Designing a minibinder for a bacterial catechol 2,3-dioxygenase-like enzyme

The target is a bacterial catechol 2,3-dioxygenase-like lactoylglutathione lyase family enzyme.

Target sequence: MAAIRYIVNDVGEAVSFYTTHLGFALEQQFGPAMAILTREDLTLWVAGPLASAYRAMPDGRQPAPGGWNRIVLEVRSDLAALVSALREKEVRFRNDIVEGPGGRQILCEDPSGNAIELFEAKQA

Starting binder sequence: PTRRERLERKAQRIIDIWMRYVFGGERDLLEARGGSAAEIERARRRVAREARASARAFLERNLAQ

The predicted pose of the binder on its target:
Amino acid sequence: MAAIRYIVNDVGEAVSFYTTHLGFALEQQFGPAMAILTREDLTLWVAGPLASAYRAMPDGRQPAPGGWNRIVLEVRSDLAALVSALREKEVRFRNDIVEGPGGRQILCEDPSGNAIELFEAKQA
Amino acid sequence: PTRRERLERKAQRIIDIWMRYVFGGERDLLEARGGSAAEIERARRRVAREARASARAFLERNLAQ
Repeated sequence: MAAIRYIVNDVGEAVSFYTTHLGFALEQQFGPAMAILTREDLTLWVAGPLASAYRAMPDGRQPAPGGWNRIVLEVRSDLAALVSALREKEVRFRNDIVEGPGGRQILCEDPSGNAIELFEAKQA
Repeated sequence: PTRRERLERKAQRIIDIWMRYVFGGERDLLEARGGSAAEIERARRRVAREARASARAFLERNLAQ
């Protein structure tokens, strides 16, 4: 089994965000240090400052949230409606909905600033 | 493998994750601050107790179904 790991500033806050807004289930919590969340076939590990995954690299670089790599969540229903609902809940977005050849997409952020892509595929 | 055997393997995985990533994180912080071997061992024992409790709770929830 493979998983994605996100570095987060606060594990409890991350768990609340993913389970409340993005349809994740809490699979297992490991105190304040980390949790495992699942949605469909995606396994997401969130790791906070107390987890070993937060340890600085030997060259001194510190793991941190953010960046442009992201999990992609396929939205089966109206993307625009979901985006409106999330904006009402004060979820942050990096852009507006973008049309592309495969469908529509937009980037939102978790509370630590990690990127999450919401993608609505075109009907074939 | 039986359903019970699969759940027991998952419970052991929960323990392994606690020890690798939670105790590992606390050990790294203690070592960075010059923590003693005794302090590290106390943290290991405490996290191991939490890990076993977490694994037991997982089994109780899932074997009751």

All structures and binding effects described here are predicted by computation, not measured in a laboratory.

1. Problem: The first candidate makes two substitutions, R27V and D28Y, in the binder's first helix. Arg27 has no steady target contact, while Asp28 rests against target Arg55. Is weaker binding expected than with the starting design? Solution: No, better binding is predicted, so this candidate becomes the template, the best design so far and the basis for further substitutions. Tyr28 keeps the Arg55 contact and adds a hydrogen bond to the backbone of target Ala56, while Val27 finds no steady partner. The longer reach of tyrosine may explain the gain, though neither substitution is tested alone.

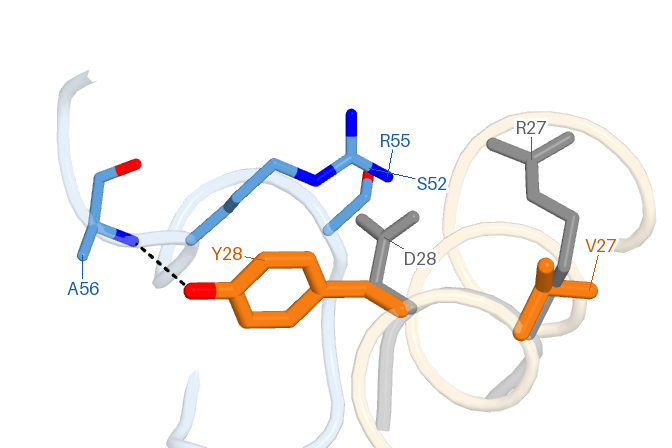
D28Y and R27V are shown with target Ser52, Arg55 and Ala56, with old side chains in gray, new ones in orange and target residues in blue. Each close-up shows one of several predicted models, with close polar atoms joined by dashes; the text counts only contacts that most of the models share.

2. Problem: E8Y and E26L replace two glutamates in the binder's first helix. Glu8 has no lasting target contact, and Glu26 only grazes target Leu50. Does the candidate lose or gain predicted affinity relative to the template? Solution: It is predicted to lose affinity, and the template stays. The candidate cannot be placed reliably on the target, and the sparse original contacts do not explain the loss.

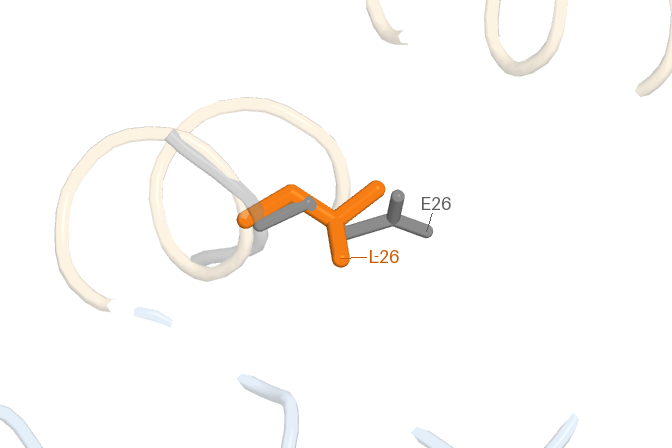
E26L is shown, with no target residue near enough to draw.

3. Problem: Binder Lys10 forms a salt bridge with target Glu27, and binder Trp18 lies against target Phe30. Is the interaction likely to be reinforced by K10Q with W18R? Solution: No, it is predicted to be severely undermined, and both are dropped. No dependable bound arrangement emerges. Glutamine lacks the charge for a salt bridge and arginine lacks an aromatic ring, so either could be responsible.

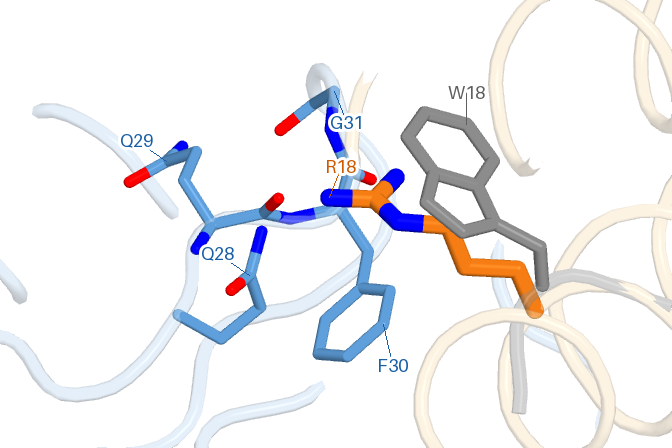
W18R is overlaid on the template's pose beside target Gln28, Gln29, Phe30 and Gly31.

4. Problem: K10H alone replaces the binder lysine that pairs with target Glu27. Is this candidate expected to bind less well than the template? Solution: Yes, much weaker binding is predicted, so Lys10 stays. The candidate's position on the target is uncertain. Histidine is shorter and mostly uncharged at neutral pH, which suggests that this site needs reach and positive charge.

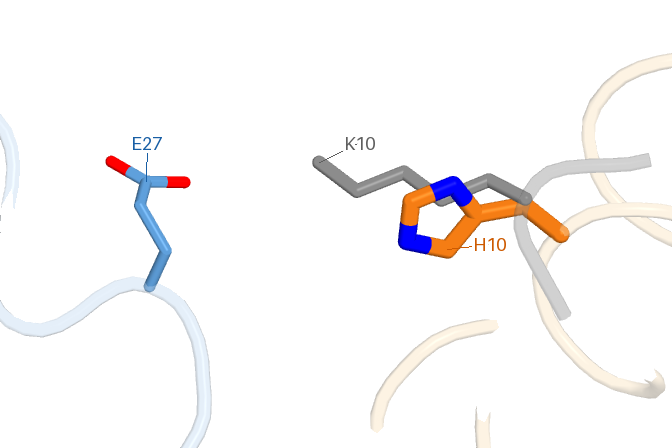
K10H is shown with target Glu27.

5. Problem: W18T puts threonine in place of the binder tryptophan that meets target Phe30. Is predicted affinity lost or gained? Solution: A large loss is predicted, and Trp18 is kept. No convincing complex is modelled. A small, polar threonine probably cannot cover the phenylalanine ring as the broad face of tryptophan does.

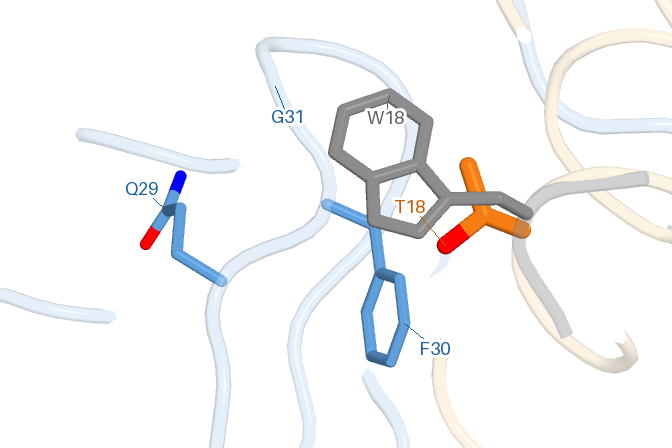
W18T is overlaid on the template's pose beside target Gln29, Phe30 and Gly31.

6. Problem: Phe58, in the binder's second helix, just brushes target Gln28. Is F58E likely to reinforce the interaction? Solution: No, it is predicted to weaken it greatly, and the template is unchanged. The candidate has no reliable placement, and so faint an original contact does not account for so large an effect.

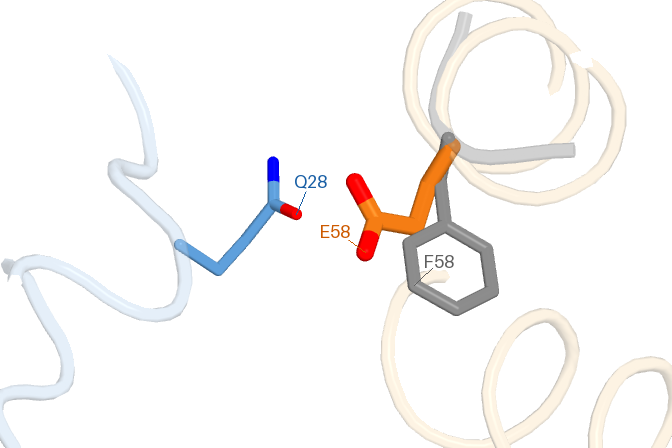
F58E is shown with target Gln28.

7. Problem: A32K puts lysine at a position in the binder's first helix with no steady target contact. Would one anticipate poorer predicted binding than the template's? Solution: No, better binding is expected, and Lys32 joins the template. It has no steady target partner either, so the contacts leave the gain unexplained. An effect of overall charge is one possibility.

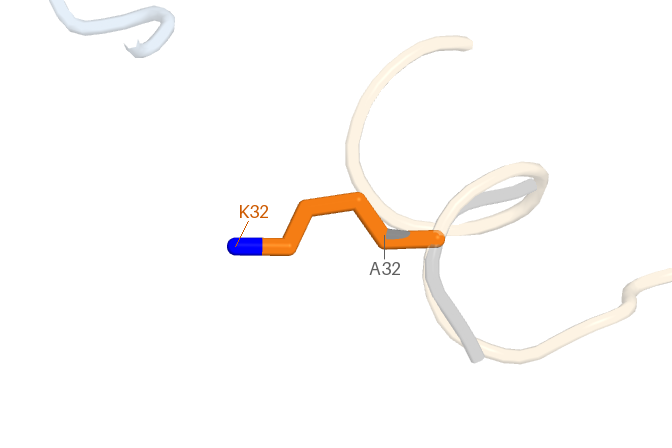
A32K is shown, with no target residue close enough to include.

8. Problem: This candidate combines I14V and Y21R. Binder Ile14 sits against target Gln28, while binder Tyr21 contacts target Met34 and Trp45 and shares a backbone-to-backbone hydrogen bond with target Ser52. Does the computed affinity fall or rise? Solution: It is predicted to fall sharply, and neither substitution is kept. No trustworthy bound structure is obtained. Shortening the isoleucine or replacing the aromatic ring with a positive side chain could each disrupt packing, and their effects cannot be separated.

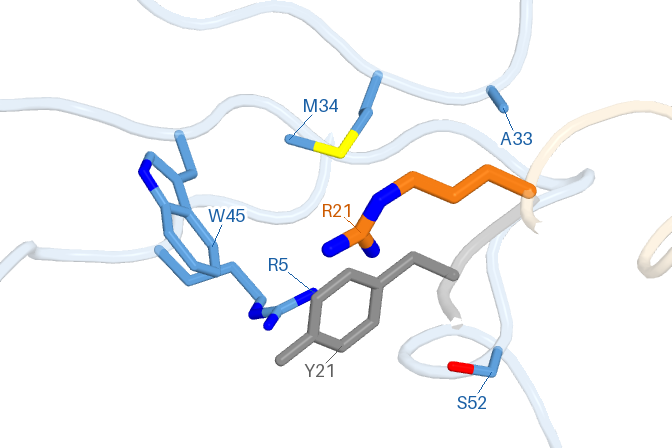
Y21R is shown with target Arg5, Ala33, Met34, Trp45 and Ser52.

9. Problem: Binder Ile17 nestles against target Phe30, Met34 and Trp45, and binder Gly25 skims target Leu50, Ala51 and Ser52. Is the interaction likely to be strengthened by I17F with G25L? Solution: No, it is expected to be far weaker, and the template stands. How the candidate would sit is unresolved. Both substitutions add bulk near the target, so crowding at either site is plausible.

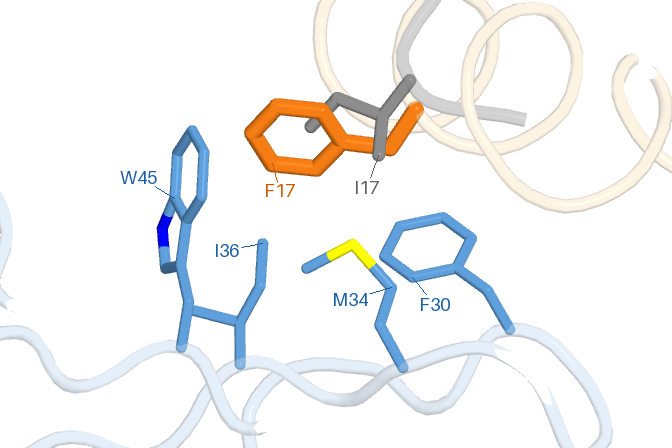
I17F is shown with target Phe30, Met34, Ile36 and Trp45.

10. Problem: R20K replaces binder Arg20, which lightly touches target Ser52. Is weaker binding expected? Solution: No, comparable binding is predicted, and the template keeps Arg20. Lysine makes the same marginal contact and carries the same charge, which probably explains why little changes.

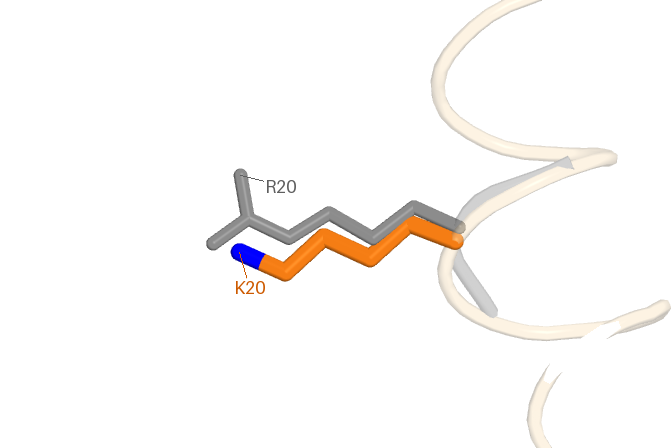
R20K is shown, with no target residue within drawing range.

11. Problem: Y21E replaces the binder tyrosine that lies against target Met34 and Trp45 and bonds through its backbone to target Ser52. Does the candidate lose or gain modelled affinity? Solution: It is predicted to gain affinity and becomes the template. Glu21 gives up Trp45 but keeps the Met34 contact and the backbone bond, adding a salt bridge with target Arg5 and a further hydrogen bond to Ser52. Nearby, binder Arg20 gains a backbone hydrogen bond with Ser52, and binder Val22 settles against target Phe30. Pairing with the charged and polar groups here appears to be worth more than the lost aromatic packing.

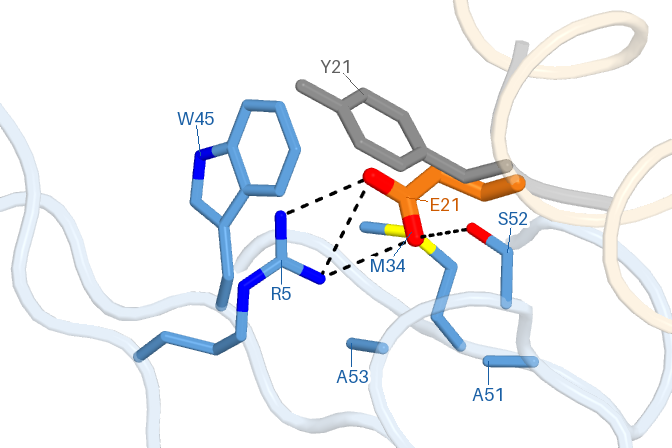
Y21E is shown with target Arg5, Met34, Trp45 and Ser52.

12. Problem: Binder Arg13 has no steady target contact, while binder Glu21 engages target Arg5, Met34 and Ser52. Is the interaction likely to be reinforced by R13S with E21Y? Solution: No, it is predicted to be greatly undermined, and both are discarded. Ser13 finds no steady partner. Tyr21 touches target Arg5, Met34 and Trp45 and keeps its backbone bond, but the salt bridge and extra Ser52 bond vanish, as do the contacts just gained by binder Arg20 and Val22. This fits a preference for glutamate, although R13S may share the blame.

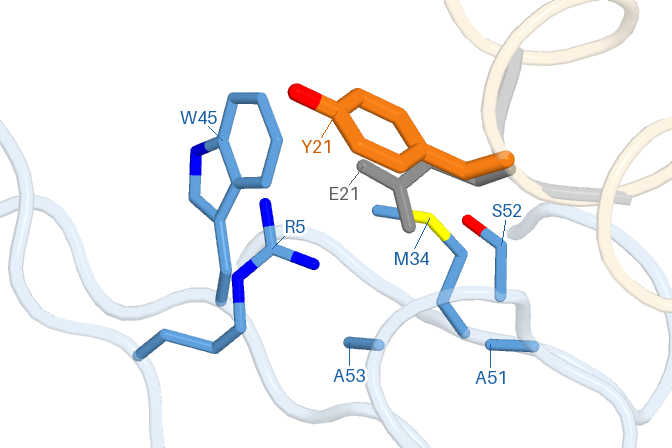
E21Y is shown with target Arg5, Met34, Trp45 and Ser52.

13. Problem: W18M replaces the binder tryptophan beside target Phe30, and E21K replaces the glutamate that meets target Arg5, Met34 and Ser52. Is this candidate expected to bind less well than the template? Solution: Yes, far weaker binding is predicted, and neither substitution is carried forward. No credible placement emerges. Lysine may repel Arg5 and flexible methionine may be a poor substitute for a ring, but their separate effects are unknown.

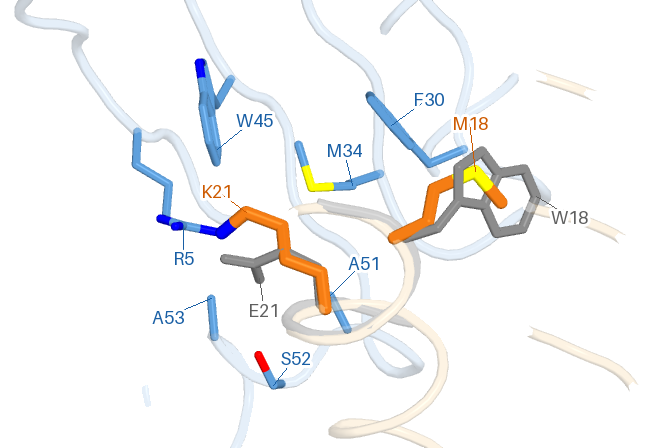
E21K and W18M are overlaid on the template's pose near target Arg5, Phe30, Met34, Trp45 and Ser52.

14. Problem: V22W enlarges binder Val22, which rests on target Phe30. Is predicted affinity lost or gained relative to the template? Solution: A large loss is computed, so Val22 remains. Trp22 contacts target Gly31, Pro32 and Ala33 instead of Phe30. The bulky ring probably cannot fit where valine does, and its new contacts do not seem to compensate.

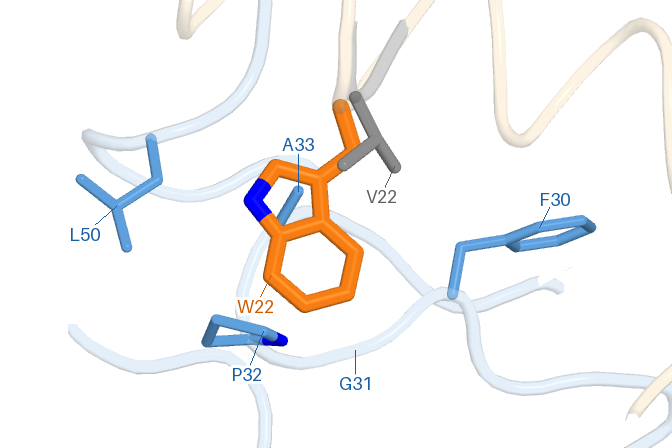
V22W is shown with target Phe30, Gly31, Pro32, Ala33 and Leu50.

15. Problem: Binder Phe58 still makes only glancing contact with target Gln28. Is F58D likely to reinforce the interaction? Solution: No, it is predicted to leave it about as it is, and Phe58 is retained. Asp58 brushes Gln28 just as lightly. The earlier F58E result therefore cannot reflect a general need for a ring or intolerance of negative charge. The template has since acquired Lys32 and Glu21, but the contacts do not show why the outcomes differ.

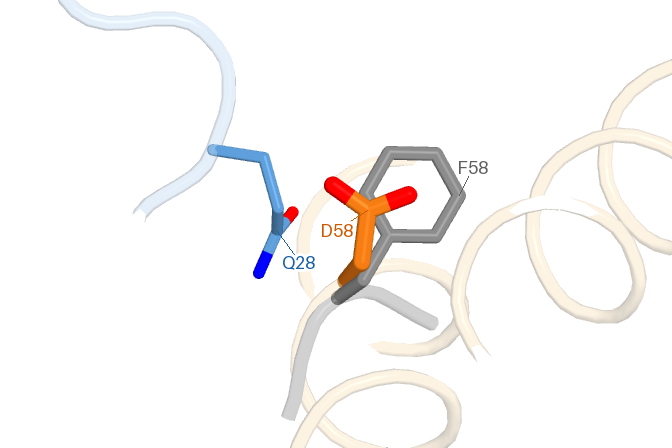
F58D is shown with target Gln28.

16. Problem: W18Y exchanges the binder tryptophan against target Phe30 for another aromatic residue. Is reduced binding expected? Solution: Yes, weaker binding is predicted, and Trp18 stays. Tyr18 still meets Phe30, and binder Glu21 adds a hydrogen bond to the backbone of target Ala53. The loss is milder than with threonine in an earlier template, suggesting that a smaller ring does part of tryptophan's job.

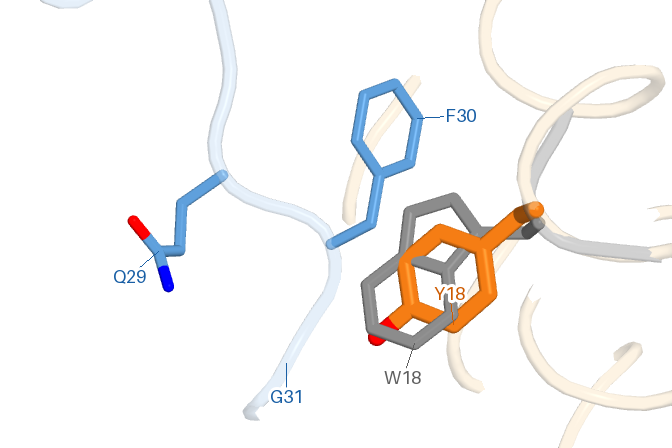
W18Y is shown with target Gln29, Phe30 and Gly31.

17. Problem: E26A trims binder Glu26, which grazes target Leu50. Does the candidate lose or gain computed affinity? Solution: Neither gain nor loss is predicted, and the template keeps Glu26. Alanine grazes Leu50 too, so the acidic group apparently contributes little. This does not settle whether E8Y or E26L causes the loss in candidate 2.

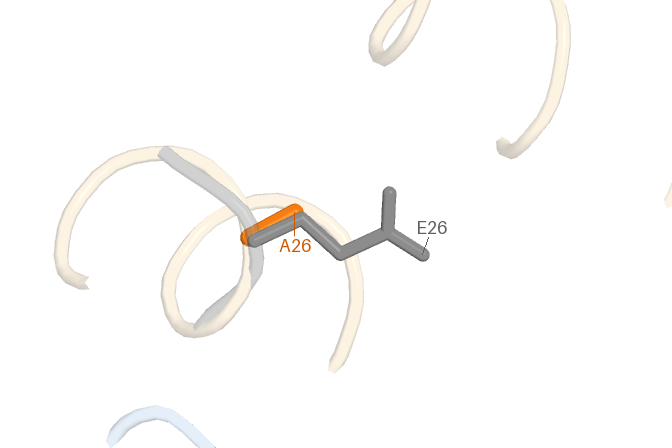
E26A is shown, with no target residue near enough to appear.

The best design is candidate 11, which carries Y21E, R27V, D28Y and A32K. It is predicted to bind far better than the starting design, and its interface is modelled with confidence.

Final binder sequence: PTRRERLERKAQRIIDIWMREVFGGEVYLLEKRGGSAAEIERARRRVAREARASARAFLERNLAQ

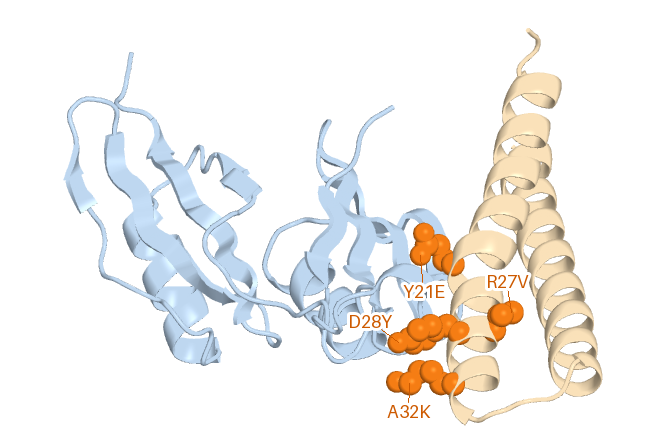
The whole final complex shows the target in pale blue and the binder in pale orange, with side chains that differ from the start as orange spheres.

The predictions favor a binder whose first helix offers a nonpolar patch flanked by complementary charges. Binder Ile17 covers target Phe30, Met34 and Trp45, while a broad aromatic Trp18 and a compact Val22 also meet Phe30. On one side, the long, positive binder Lys10 pairs with target Glu27. On the other, the acidic binder Glu21 pairs with target Arg5 and hydrogen bonds to target Ser52. Single substitutions support the choices at positions 10, 18, 21 and 22, whereas position 17 is varied only in a pair.

Further modelled contacts come from binder Tyr28 at target Arg55 and Ala56, binder Arg20 at target Ser52, and binder Ile14 and Ser54 at target Gln28, though the individual worth of these contacts is not established. Binder Lys32 is favored despite having no steady contact.

The predictions argue against histidine at binder position 10, smaller side chains at 18 and tryptophan at 22. Less certainly, because the evidence comes from paired substitutions, they disfavor positive charge at 21 and added bulk at 17 or 25. Marginal contacts can tolerate change, as with R20K, E26A and F58D, but F58E warns that a lightly touching position is not always safe to alter.